Editing an antibody Fv against a bacterial sigma factor

The starting design is an antibody Fv, made of VH and VL chains, modelled against a bacterial ECF-type RNA polymerase sigma factor. Every structure here is computed, and every gain or loss is an estimate, with nothing measured.

Target: MKKDGFSEIYDIYFPKLLRFTRTYLISEDESENIVQEIFIYLWEHRDIIETLQNLNAYLFTLAKNRCIDYFRKEMVREVRKGSLSEIENRELQLKLYSLEAFDNDRLSDADIEEILNNAINRLPERCREIFIMSRLQNLRYKEIAEKLNVSPNTVENQIVIALRKLKEDLKDYFPLFIFII

Starting design: VH: DVQLQESGPSLVKPSQTLSLTCSVTGDSLWYIIVSWIRKFPGNRLEYMGYVFNKRTLYYNPSLKSRISITRDTSKNQYYLDLNSVTTEDTATYYCANSGYDYWGQGTLVTVSA VL: DIVLTQSPATLSVTPGNSVSLSCRASQSVEDMLHWYQQKSHESPRLLIKYANELASGIPSRFRGRGRGTRFRLSINSVETEDFGMYFCQQGYSSPPTFGGGTKLEIK

Numbering runs sequentially along each chain. Binder residues carry VH or VL, and unmarked residues belong to the target.

The Fv sits mainly on a helical stretch from E113 to L136. VH I33 and VH F52 cover the hydrophobic I132, while CDR-H2 hydrogen-bonds to N117 and N121. CDR-H3 and CDR-L3 meet at E125, and VL Y50 rests against R126. This design is the first running best.

The first variant is VH G99R, at a CDR-H3 glycine that only grazes E129. It is a poorer predicted binder. The arginine lies against L148, with no salt bridge to E129, and the pose shifts. The loop may have little room for so long a side chain.

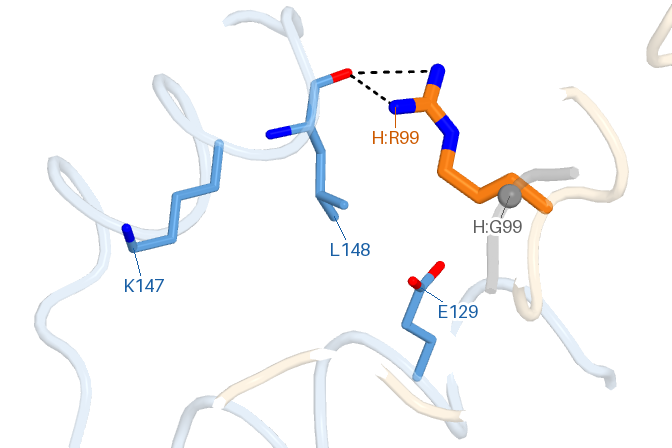
VH G99R near target E129, K147 and L148, with the old residue gray, the new one orange and the target blue. In every panel, a dashed line is a polar contact in that particular model; the text follows the consensus of the predictions, so the two can differ.

Next comes VH W30D + VH Y50W + VH L57Y. VH W30 brushes Q137, VH Y50 hydrogen-bonds to N121 and leans on R128, and the VH L57 backbone bonds to N117 and N121. The variant is far inferior by the score, and the model cannot place it reliably. Losing the tyrosine hydroxyl may matter, but the edits cannot be separated.

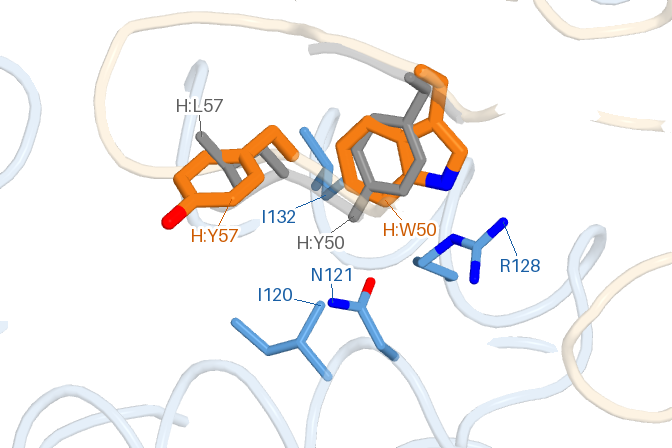
VH Y50W + VH L57Y laid onto the earlier pose, with target I120, N121, R128 and I132.

VL Y92E replaces a CDR-L3 tyrosine in faint contact with P124 and K165. This is predicted to be very harmful. No dependable pose emerges, and the tyrosine's slight contacts do not explain why.

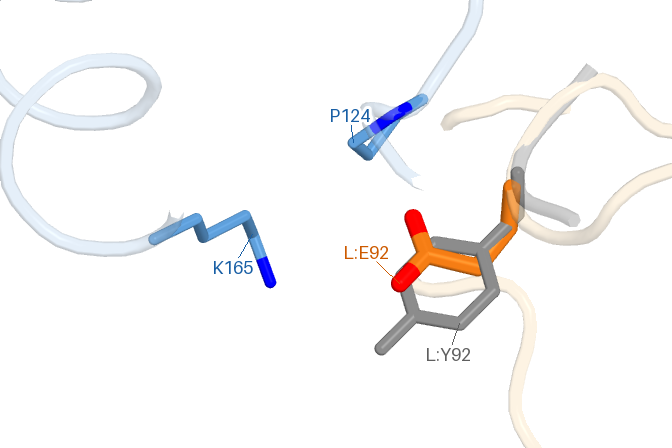
VL Y92E laid onto the earlier pose, beside target P124 and K165.

The same edit returns in VH T56L + VH L57Y + VL Y92E. In CDR-H2, VH T56 rests on L136, beside the backbone bonds of VH L57. The combination is a better predicted binder and becomes the running best. VH L56 reaches N117, I120 and I132, VH Y57 keeps the backbone bond to N121, and VL E92 forms a salt bridge with K165. Elsewhere, VH G99 bonds to E129 and VH D101 to N149. Leucine plausibly covers the hydrophobic patch better than threonine, though no edit earns sole credit. Evidently the effect of VL Y92E depends on its company.

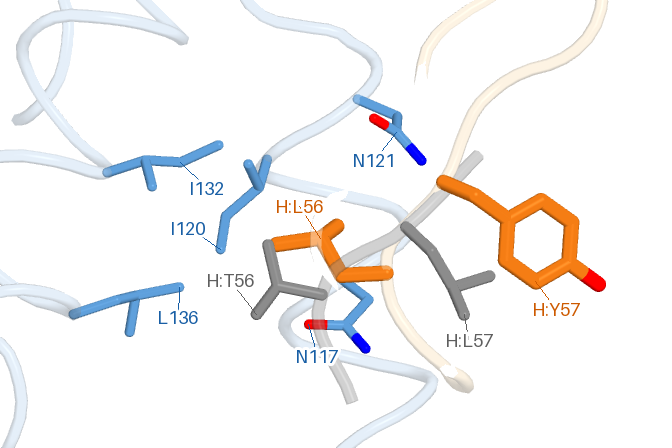
VH T56L + VH L57Y with target N117, I120, N121, I132 and L136.

In VH Y31L + VH F52L + VH D101E, two rings become leucines and an acid grows longer. VH Y31 contacts M133 and K147 and bonds to Q137 through its backbone, VH F52 covers I132, L136 and Q137, and VH D101 bonds to N149. The result is a much poorer predicted binder with no trustworthy pose. Leucine may be too small to replace these broad aromatic faces.

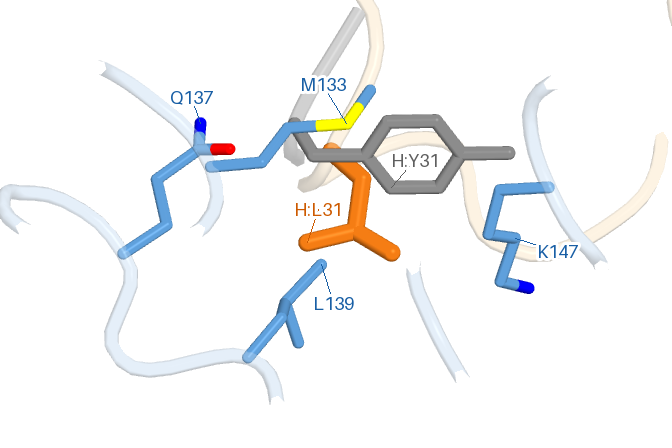
VH Y31L among target M133, Q137, L139 and K147.

VH I33L + VH Y50T + VL S94D alters the isoleucine on I132, the tyrosine on N121 and R128, and a serine bonded to the N121 backbone. By the score it is far inferior, and its placement is uncertain. Threonine probably cannot reach as far as tyrosine, and aspartate normally cannot donate the hydrogen bond that serine offers a backbone carbonyl.

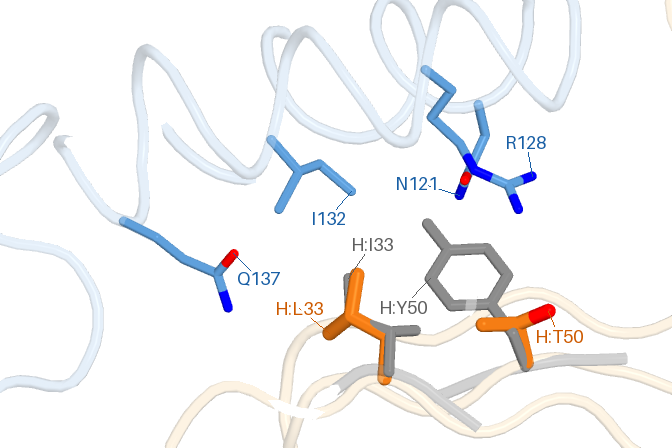
VH I33L + VH Y50T laid onto the earlier pose, with target N121, R128, I132 and Q137.

Another variant is VH N53Q + VL G91K + VL E92W. VH N53 skims target Q53, VL G91 pairs backbone to backbone with E125, and VL E92 holds the salt bridge to K165. These edits are predicted to be strongly harmful together, and the model settles on no clear complex. Tryptophan cannot keep the salt bridge, and lysine may crowd the close approach that glycine allows.

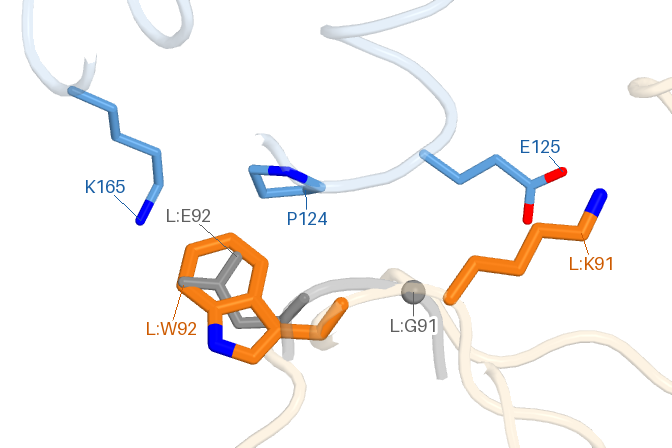
VL G91K + VL E92W near target P124, E125 and K165.

VL Q89M changes a CDR-L3 glutamine that hydrogen-bonds to E125. The variant is a far poorer predicted binder. Methionine makes no lasting target contact, and the bonds from VH to Q137, E129 and N149 also disappear. Although similar in size, methionine has no amide to donate a hydrogen bond, which may leave E125 less well supported.

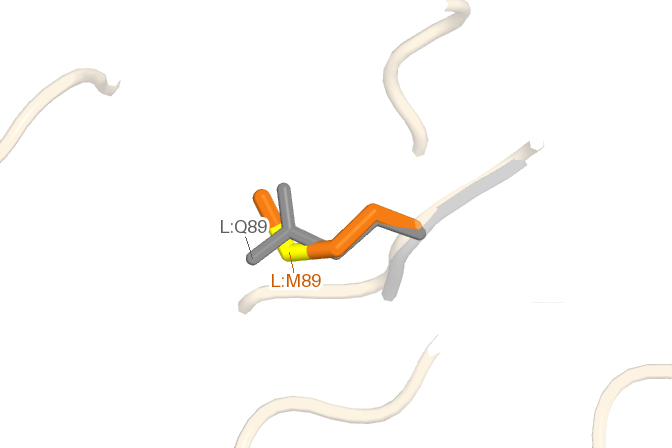
VL Q89M with the old binder laid onto the new pose and no target residue near enough to draw.

Then comes VH Y50D + VH Y57L + VL E53I. Both tyrosines bond to N121, VH Y57 through its backbone, while VL E53 in CDR-L2 lightly meets N149, V150, S151 and T154. It is greatly inferior by the score, without a credible pose. Every variant replacing VH Y50 has fared badly, which suggests that its ring and hydroxyl matter, although each carried other edits.

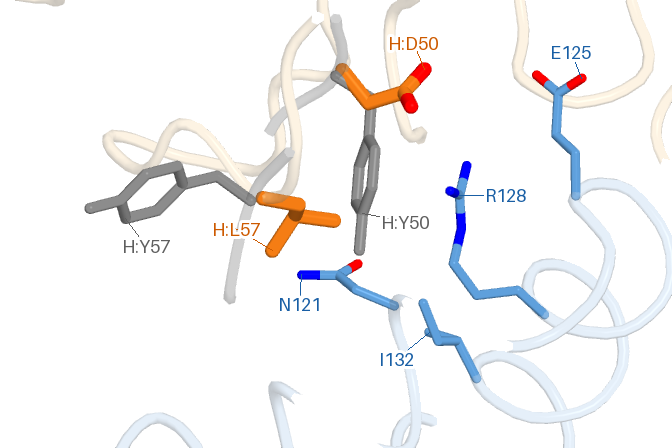
VH Y50D + VH Y57L laid onto the earlier pose, with target N121, E125, R128 and I132.

In VH Y57L + VH S98L + VL P96H, the reversion at 57 accompanies changes to a serine just touching E129 and L148 and a proline lying against E125. The set is predicted to be harmful. VH L57 keeps its backbone bond, VH L98 contacts R128 and E129, and VL H96 bonds to E125. However, VH D101 loses N149 and sits near the like-charged E129, and VL K49 loses its bonds to the L148 and N149 backbone. These costs may outweigh the new contacts.

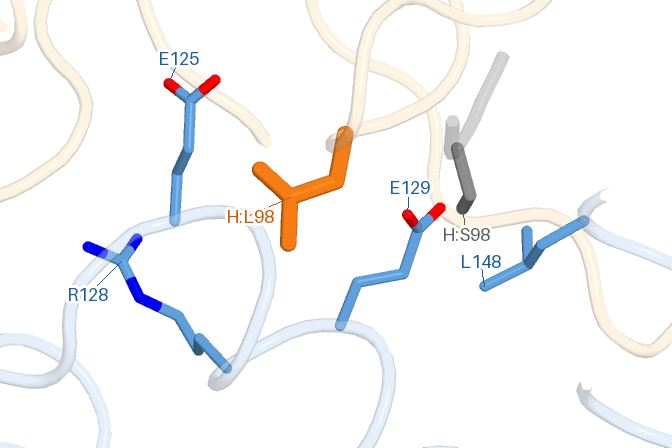
VH S98L with target E125, R128, E129 and L148.

VH W30Q replaces a CDR-H1 tryptophan that now lies on L139. This variant is superior by the score and takes over as the running best. The glutamine hardly reaches Q137, but VH S28 gains a hydrogen bond to K147, and VH Y31 settles against Q137 while losing its backbone bond there and its contact with M133. Removing the bulky ring may let the loop sit more comfortably.

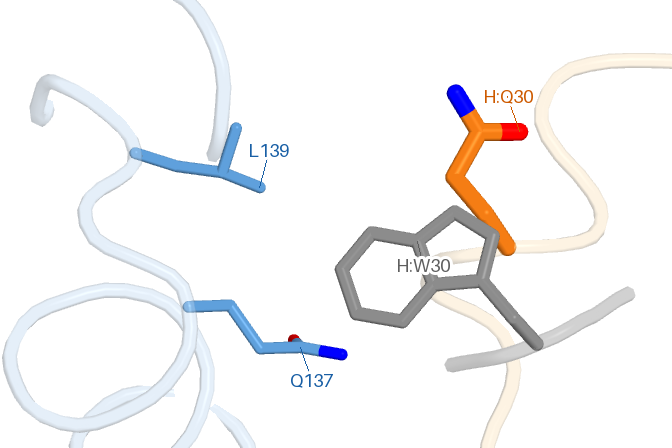
VH W30Q beside target Q137 and L139.

VH R55Q edits a CDR-H2 arginine that bonds to the L52 backbone, rests on Q53 and uses its own backbone to bond to N117. The edit is predicted to be helpful, so it too is carried forward. The pose shifts, and the glutamine bonds to the backbone of L52 and Q53 while nestling against L55, N56 and E113. VH Y57 gains a backbone bond to N117 and VH Y31 recovers its bond to Q137, though VH Y50 leaves R128. A shorter, neutral amide seems to fit this loop's exposed backbone better.

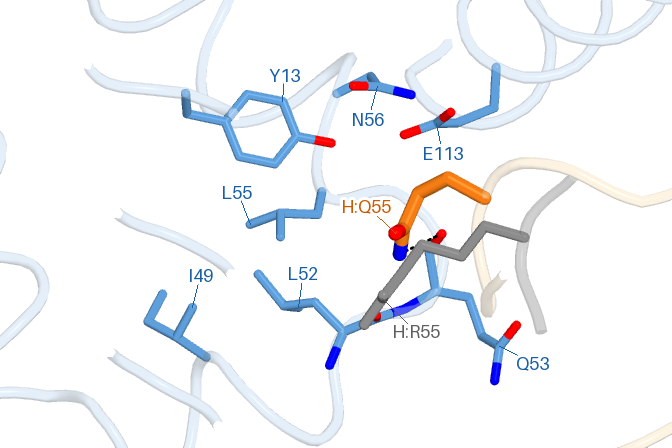
VH R55Q among target Y13, I49, L52, Q53, L55, N56 and E113.

VH I33F + VH Y57R + VL E53L changes the contact with I132, the residue whose backbone holds N117 and N121, and a glutamate now salt-bridged to R126. It is a much poorer predicted binder, and no convincing pose is found. Crowding at I132 and loss of the charge pair are both plausible causes.

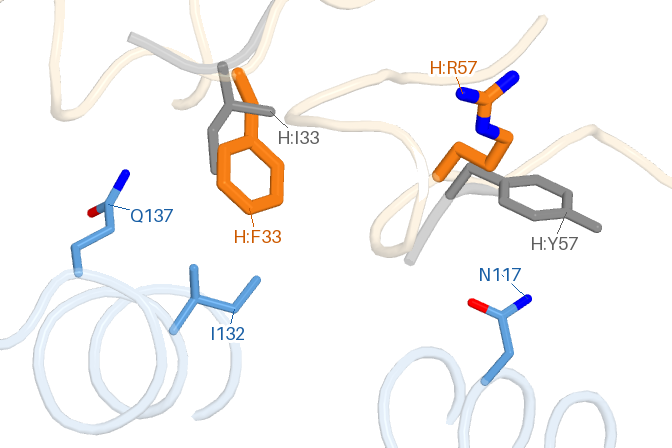
VH I33F + VH Y57R laid onto the earlier pose, with target N117, I132 and Q137.

VH Y58E swaps a CDR-H2 ring lying against N121 for an acid. The predicted harm is large, and the Fv has no reliable placement. With only this residue changed, the likely lesson is that a flexible carboxylate cannot replace the flat cover over N121.

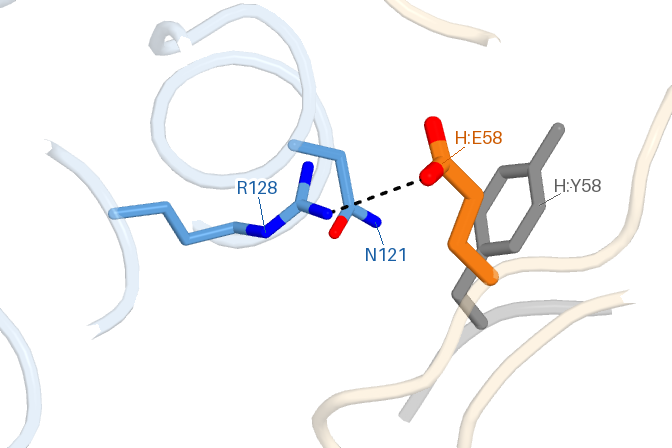
VH Y58E near target N121 and R128.

The best design overall carries VH W30Q + VH R55Q + VH T56L + VH L57Y + VL Y92E. It is a far better predicted binder than the start, with a confidently modelled interface. In this model VL E92 rests on P124, without the earlier salt bridge to K165.

Final design: VH: DVQLQESGPSLVKPSQTLSLTCSVTGDSLQYIIVSWIRKFPGNRLEYMGYVFNKQLYYYNPSLKSRISITRDTSKNQYYLDLNSVTTEDTATYYCANSGYDYWGQGTLVTVSA VL: DIVLTQSPATLSVTPGNSVSLSCRASQSVEDMLHWYQQKSHESPRLLIKYANELASGIPSRFRGRGRGTRFRLSINSVETEDFGMYFCQQGESSPPTFGGGTKLEIK

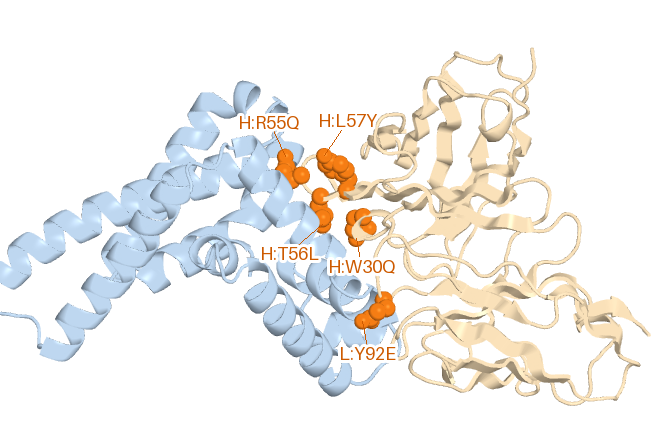
The final complex, with the target pale blue, the binder pale orange and side chains that differ from the start as orange spheres.

For this target, the predictions favor hydrophobic cover over I120, I132 and L136, supplied by VH I33, VH F52 and VH L56, with VH Y31 beside Q137 and K147. Around N121 they favor tyrosines at VH 50 and VH 58, a small donor at VL 94, and backbone bonds from VH 57. E125 suits hydrogen-bond donors, here VL H34 and the backbone of VL G91, while R126 suits the acid of VL E53 and the ring of VL Y50. Glutamine is preferred at VH 30 and VH 55, the latter meeting the L52 and Q53 backbone.

The predictions argue against arginine at VH 99, methionine in place of glutamine at VL 89, an acid at VH 58, and VL Y92E without its accompanying CDR-H2 edits. Warnings about the other central residues are less certain, because those were changed only in combination.